The target is an archaeal DUF473 domain-containing protein: MELVALTGLSRFVLEDLIKHKLRAIEIVGFRNLTGAMELREGDNVFLTHIGREEINIGTEGLIAEVIKKEHSMRKFLSHSETDEVEIETVRLRLKYLCRGRISEIERREMIRVKVLYPSLVC

The starting design is a 93-residue minibinder: NFLKKVDESGGRPSDEDLQTVFKELEKAVKELKKKEPNISDEEQVQFLLNAIKEITGVPESDFLKDKLSDVVKESKPESIAIKALVALMEYLQ

In silico complex, binder last:
Amino acid sequence: MELVALTGLSRFVLEDLIKHKLRAIEIVGFRNLTGAMELREGDNVFLTHIGREEINIGTEGLIAEVIKKEHSMRKFLSHSETDEVEIETVRLRLKYLCRGRISEIERREMIRVKVLYPSLVC
Amino acid sequence: NFLKKVDESGGRPSDEDLQTVFKELEKAVKELKKKEPNISDEEQVQFLLNAIKEITGVPESDFLKDKLSDVVKESKPESIAIKALVALMEYLQ
């Protein structure tokens, strides 16, 4: 099973997802944005606190289902470069499924992983 | 204050508060580059941590330091303020 990986997430967010089984998160960072844009409702996603440069085969993380995805633009006024600076955000409502361990990793415009021992196969 | 509002909203600052923080960060970064154009990456990360603390009251953390290190290393100078704001948004949720 090949999954988009979201990296560098806070441990607090991941622990909260495990505890409550459901958590909305907002993806605003440029490192995860491409991956989050590719996700669709119903997809599984791999989540880890491990940074993009340190993620590797054997890294453990969480597997969650994307229940809902919302894409939006946030705009801020700038004095130095443009009248407006825009950032894209993706809000994901996630349902915790299980833990998994990376068996294969592909690093291109986004990180994709294959994982061992998914308890729930979609 | 900023931290109190964020706690009450479950870690999601209002767009108005973020706009204020962005303008203050942008001002601070512009002044730094004028004063110290040859600042090291490590010193710039510490400056950003201090600026965030002064503007928002948010204390330094390893998470925020790591994100800001990536921002400083990988961002064009004109993008540092907005990407520092993004790092703060990631930390607060």
């Amino acid at each position: 099973m090949e999954l988009v990986a979201l990296t560098g997430l806070s441990r607090f967010v991941l622990e909260d997802l495990i505890k409550h089984k459901l958590r909305a998160i907002e993806i605003v960072g440029f490192r995860n944005l491409t991956g989050a844009m590719e996700l669709r409702e119903g997809d599984n996603v791999f989540l880890t606190h491990i940074g993009r440069e340190e993620i590797n085969i054997g890294t453990e993380g969480l597997i969650a289902e994307v229940i809902k995805k919302e894409h939006s633009m946030r705009k801020f006024l700038s004095h130095s470069e443009t009248d407006e600076v825009e950032i894209e955000t993706v809000r994901l409502r996630l349902k915790y499924l299980c833990r998994g361990r990376i068996s294969e990793i592909e690093r291109r415009e986004m990180i994709r992983v294959k994982v061992l021992y998914p308890s729930l196969v979609c | 204050n900023f931290l109190k509002k964020v706690d009450e909203s479950g870690g999601r600052p209002s767009d108005e508060d973020l706009q204020t923080v962005f303008k203050e960060l942008e001002k601070a970064v512009k002044e730094l580059k004028k004063k110290e154009p040859n600042i090291s990456d490590e010193e710039q990360v510490q400056f950003l941590l201090n600026a965030i603390k002064e503007i928002t009251g948010v204390p330094e953390s390893d998470f925020l330091k790591d994100k800001l290190s990536d921002v400083v290393k990988e961002s064009k100078p004109e993008s540092i303020a907005i990407k520092a704001l993004v790092a703060l948004m990631e930390y607060l949720q």

Binder helices 2 and 5 lie against target strands bearing V28, F76, L77, V85 and I87, while helix 4 reaches target loop residues G8, S10 and R31. All structures and binding outcomes here are computed, not measured. Each step mutates the parent sequence, meaning the best design so far.

Does L18K+E78K+I82L bind more tightly or more loosely than the start? Binder L18 rests on target F76, I82 rests on target V85 and I87, and E78 has no steady contact. Far more loosely, the prediction says. No reliable complex emerges, though a charge beside F76 and a reshaped side chain at 82 could each disturb the nonpolar fit.

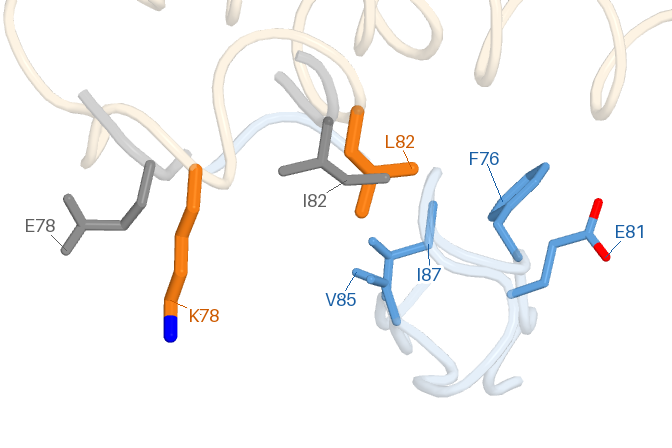
I82L and E78K near target F76, E81, V85 and I87, with old side chains gray, new ones orange and target residues blue. These views use one predicted model apiece and draw its polar contacts as dashes; the text follows the consensus of the predictions, so the two can differ.

Is R12K+T20I+F63R a stronger binder, a weaker one, or no change? Binder R12 forms a salt bridge with target E26 near the like charges of R74 and R91, T20 has no steady contact, and F63 lies against target S10. It is predicted to be weaker. K12 lacks the bridge, I20 stays clear and R63 only grazes S10. Binder K67 and Q93 also lose hydrogen bonds, and the losses seem to outweigh one gained by E90.

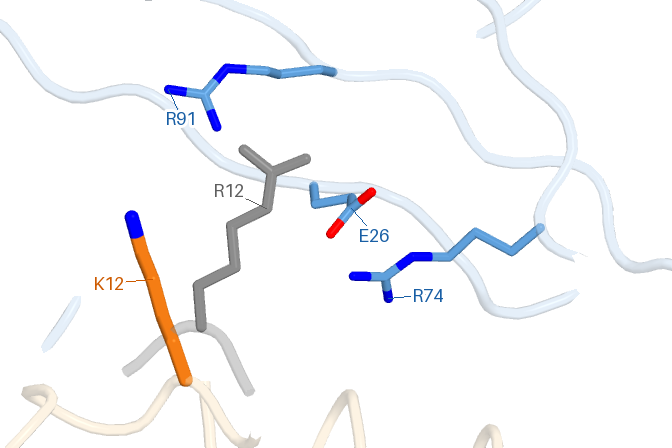
R12K beside target E26, R74 and R91.

Keep or cut S9L+F63K+D70N? Binder S9 has no steady contact, F63 meets target S10, and D70 pairs with target R31. Cut, since predicted binding worsens greatly. The binder finds no dependable placement. Removing an aromatic contact and the charge facing R31 together may be too costly.

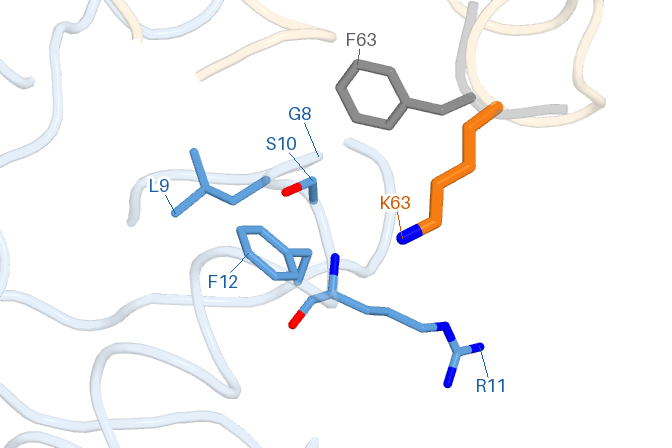
F63K, laid onto the parent's pose, near target G8, L9, S10, R11 and F12.

Does E74D+E78K+K83Q tighten or loosen binding? Binder E74 forms a salt bridge with target R31, E78 has no steady partner, and K83 leans on target F30. Binding is predicted to tighten, and this becomes the parent sequence. D74 keeps the bridge, K78 brushes target E81, and Q83 leaves F30. Swapping a negative charge for a positive one near E81 may help, but the contacts do not clearly explain the gain.

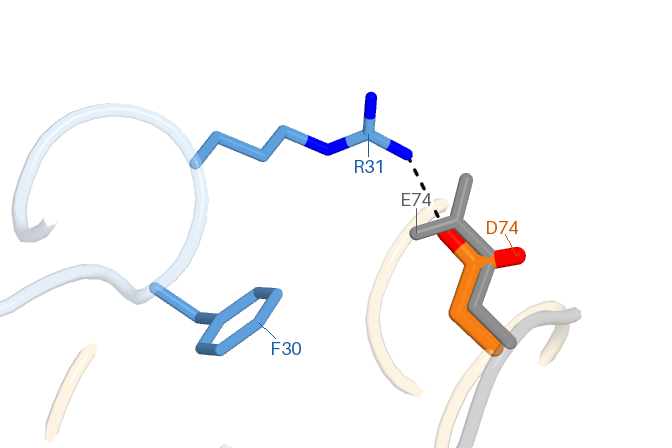
E74D beside target F30 and R31.

Where does R12V+E26Y+K78H belong: stronger, weaker or unchanged? In this parent, R12 sits near target R91 and K78 brushes target E81. Binder E26 hydrogen-bonds to target S78 and S80 and the backbone of H79. It belongs with the much weaker predictions, and no trustworthy pose appears. A bulky tyrosine probably cannot reproduce the way a carboxylate accepts hydrogen bonds from this loop.

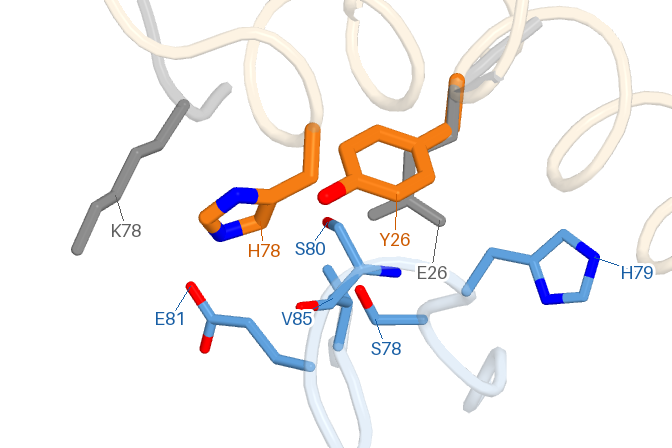
E26Y and K78H, laid onto the parent's pose, near target S78, H79, S80, E81 and V85.

What is the call on L85V+Q93N? Binder L85 touches target F76, and Q93 hydrogen-bonds to target R23 and the backbone of target E26. Cut, as modelled binding falls sharply. Binder V85 loses F76, N93 loses the bond to E26, and M89 parts from target I87. Both new side chains are shorter and seem to lack the reach.

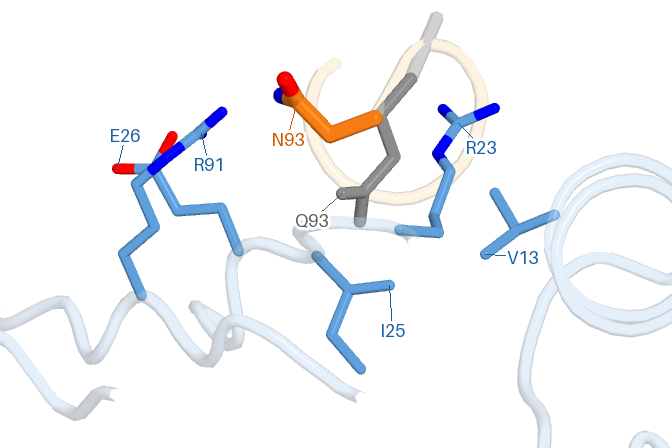
Q93N among target V13, R23, I25, E26 and R91.

Would F22M+D70E+D74W hold the target more or less tightly? Binder F22 covers target F76, L77 and V85, while D70 and D74 both pair with target R31. Much less tightly, by prediction. E70 keeps its salt bridge, but W74 merely skims R31 and M22 only grazes L77. Flexible methionine is probably a poor substitute for a broad ring on this patch.

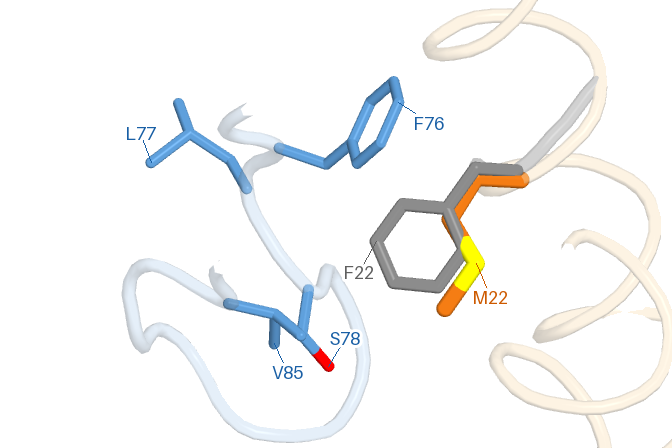
F22M facing target F76, L77, S78 and V85.

Is I82A+E90Y+Q93Y stronger, weaker or the same? Binder I82 contacts target F76, V85 and I87, E90 contacts target V28, and Q93 bonds to target R23 and E26. It is computed to be far weaker, with no convincing docked arrangement. Alanine gives up nonpolar surface, and the tyrosines may crowd the end of helix 5.

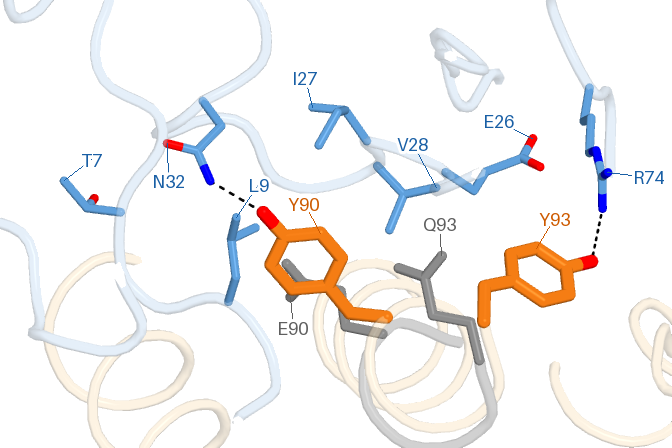
Q93Y and E90Y near target T7, L9, E26, I27, V28, N32 and R74.

Should Q19L+F22L+L85I be kept or cut? All of these binder positions touch target F76. Q19 also hydrogen-bonds to the backbone of target L77, and F22 extends to L77 and V85. Cut, because predicted binding drops steeply. L19 and L22 retain only F76, I85 loses it, and binder K23 and E26 release target H79. Being hydrophobic is apparently not enough: shape matters, and leucine's side chain cannot make glutamine's hydrogen bond.

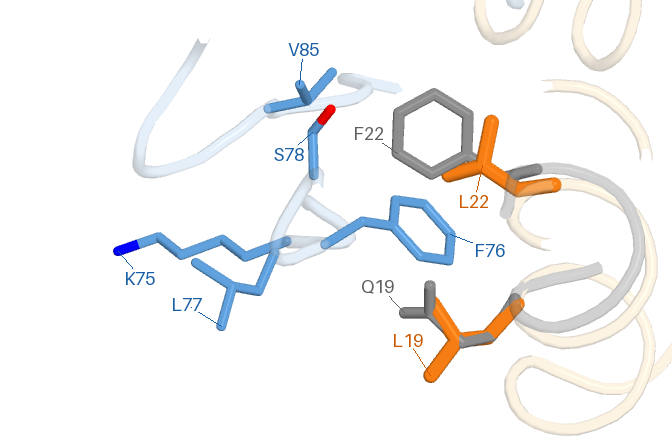
F22L and Q19L against target K75, F76, L77, S78 and V85.

Is binding tighter or looser with K67E+M89Y+Q93Y? Binder K67 bonds to the backbone of target G8, M89 nestles among target V28, R74 and I87, and Q93 holds target R23 and E26. Far looser, in the model. The binder shifts: E67 pairs with R31 and Y89 hydrogen-bonds to R74, but Y89 misses I87, Y93 misses R23, and D70 and D74 lose their salt bridges. The new contacts seem to come at the expense of the existing fit.

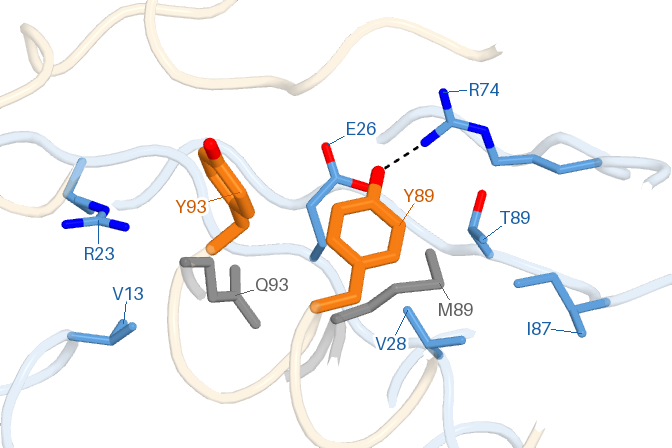
Q93Y and M89Y among target V13, R23, E26, V28, R74, I87 and T89.

Which bin suits R12D+D74E+E90Q: stronger, weaker or no change? Binder R12 is near the like charge of target R91, D74 pairs with target R31, and E90 rests on target V28. The prediction is weaker. D12 gains a salt bridge to R91 and Q90 bonds to the V28 backbone, but E74 and D70 both lose R31, and F22 loses target V85. Those losses probably outweigh the better charge match at 12.

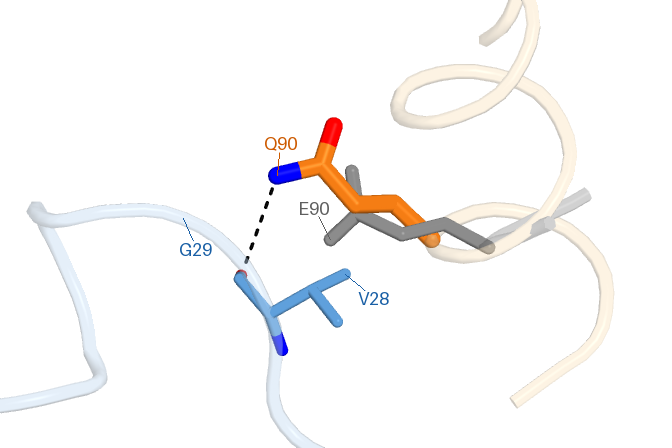
E90Q beside target V28 and G29.

Is E26D+L85Y one to keep or cut? Binder E26 bonds to the target's S78–S80 loop, and L85 contacts target F76. Cut, with a large predicted loss and no settled pose. Aspartate keeps the charge but may not reach the loop, and tyrosine may be too bulky at 85.

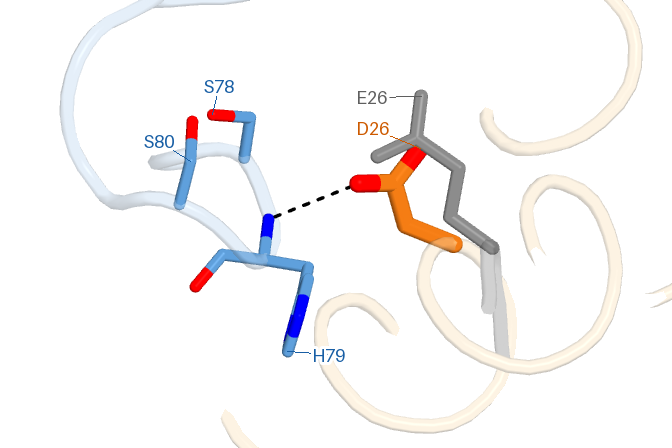
E26D near target S78, H79 and S80.

Does E26R+K78V+E90L bind more tightly or more loosely? Binder E26 holds that same loop, K78 brushes target E81, and E90 touches target V28. It is expected to bind far more loosely. The complex cannot be placed reliably, plausibly because arginine donates hydrogen bonds where glutamate accepted them.

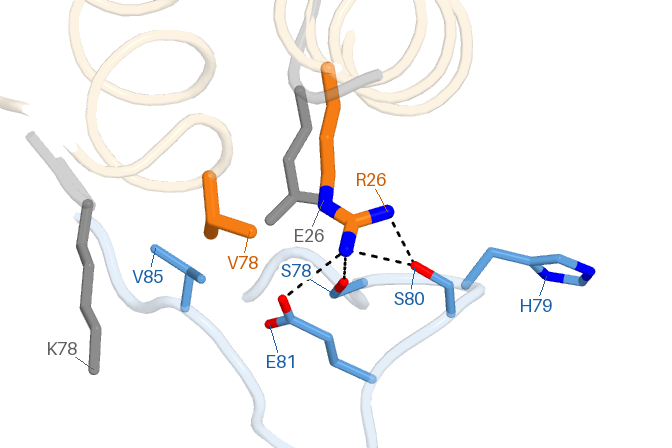
E26R and K78V near target S78, H79, S80, E81 and V85.

Is K67Y+Q83V stronger, weaker or unchanged? Binder K67 bonds to the backbone of target G8, and Q83 has no steady contact. It is predicted to be stronger and becomes the parent sequence. Y67 lies against target R31 and hydrogen-bonds to the backbone of V28, F30 and R31. V83 meets target F30, as do binder V71, I82 and V86. Enclosing that ring and bonding to its loop likely outweigh the losses, which include the bridge from D74 to R31.

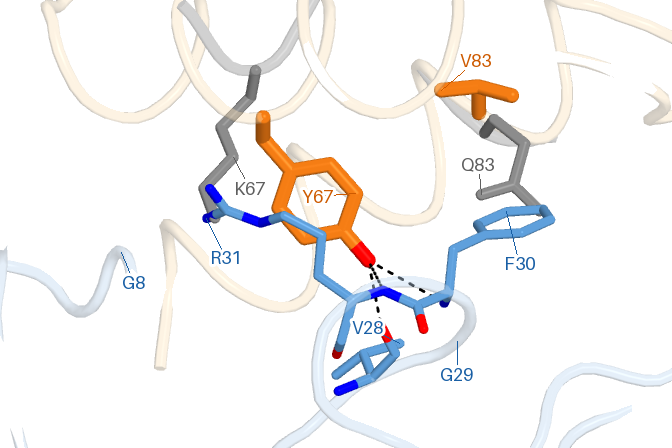
K67Y and Q83V around target G8, V28, G29, F30 and R31.

Keep or cut P13Y+L85F? Binder P13 grazes target R74, and L85 rests on target F76. Cut, since computed binding is much worse. Y13 still only grazes R74, F85 touches both F76 and I87, and Y67 loses its bond to target F30. These contacts hardly explain so large a drop, though losing proline's rigidity or crowding position 85 might.

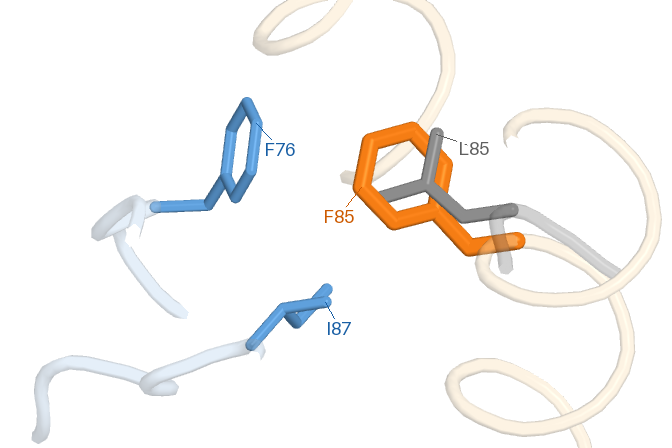
L85F beside target F76 and I87.

Will Q19F+F22I+E26V grip more tightly or more loosely? Binder Q19 bonds to target L77, F22 spans target F76, L77, S78 and V85, and E26 bonds to S78 and H79. Far more loosely is the prediction, and no credible pose remains. Helix 2 gives up its hydrogen-bonding groups at 19 and 26 along with the ring at 22, which probably unseats it.

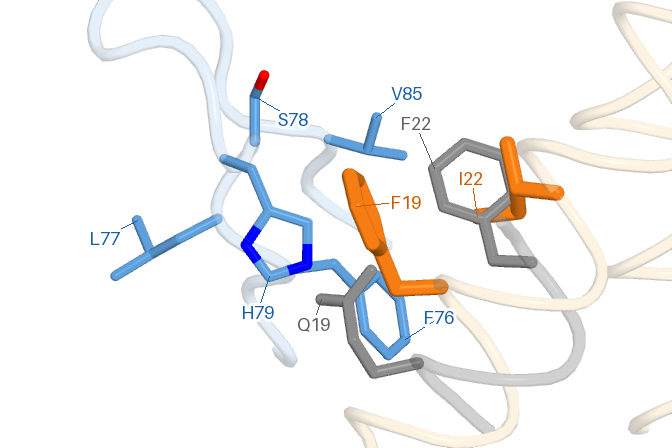
Q19F and F22I near target F76, L77, S78, H79 and V85.

How does R12K+D70E+I82V sort: stronger, weaker or the same? Binder R12 pairs with target E26 near R91, D70 pairs with target R31, and I82 touches target F30 and V85. Stronger, by prediction, so it becomes the parent sequence. K12 keeps its bridge without the close approach to R91, and V82 keeps its contacts. The longer E70 pairs with target R52, while binder E90 takes up R31 and L85 gains target I87. Better charge pairing may explain the gain, though no mutation is tested alone. R12K and D70E also appear in earlier losing steps, so a mutation cannot be judged by its group's result.

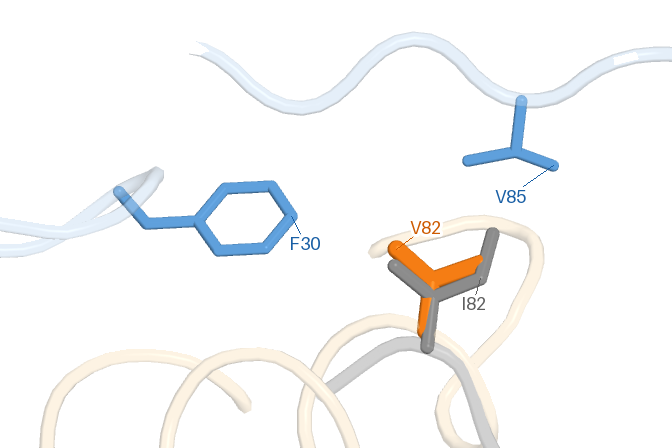
I82V between target F30 and V85.

The best design overall carries R12K+K67Y+D70E+E74D+E78K+I82V+K83V, has a confidently modelled interface, and is predicted to bind far better than the start: NFLKKVDESGGKPSDEDLQTVFKELEKAVKELKKKEPNISDEEQVQFLLNAIKEITGVPESDFLKDYLSEVVKDSKPKSIAVVALVALMEYLQ

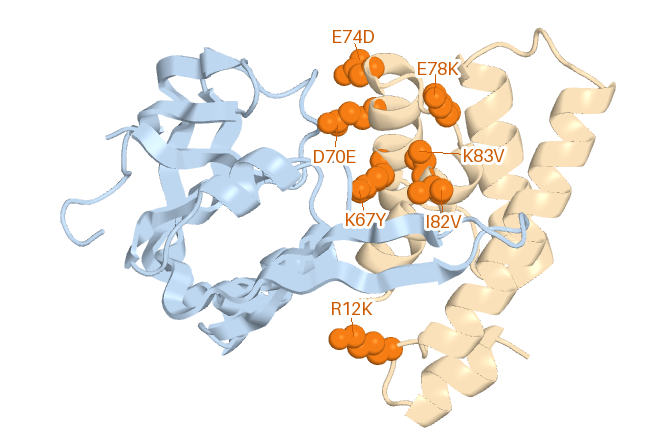
The whole final complex, with the target pale blue, the binder pale orange and side chains that differ from the start as orange spheres.

For this target, the predictions favor a closely fitted nonpolar center. Binder L18, F22, L85, V86 and M89 cover the surface formed by target V28, F76, V85 and I87, while valines at 71, 82 and 83 gather around target F30. Around that center, they favor side chains that hydrogen-bond to the target backbone: Q19, E26, Y67 and Q93. Charge pairs complete the rim, with binder K12 facing target E26, D15 facing R74, E70 and D74 facing R52, and E90 facing R31.

The predictions argue against replacing binder E26, trading the ring of F22 for an aliphatic side chain, reshaping L85, or putting tyrosines at the end of helix 5. Every variant with such a change fares far worse in the models, although each also carries other mutations.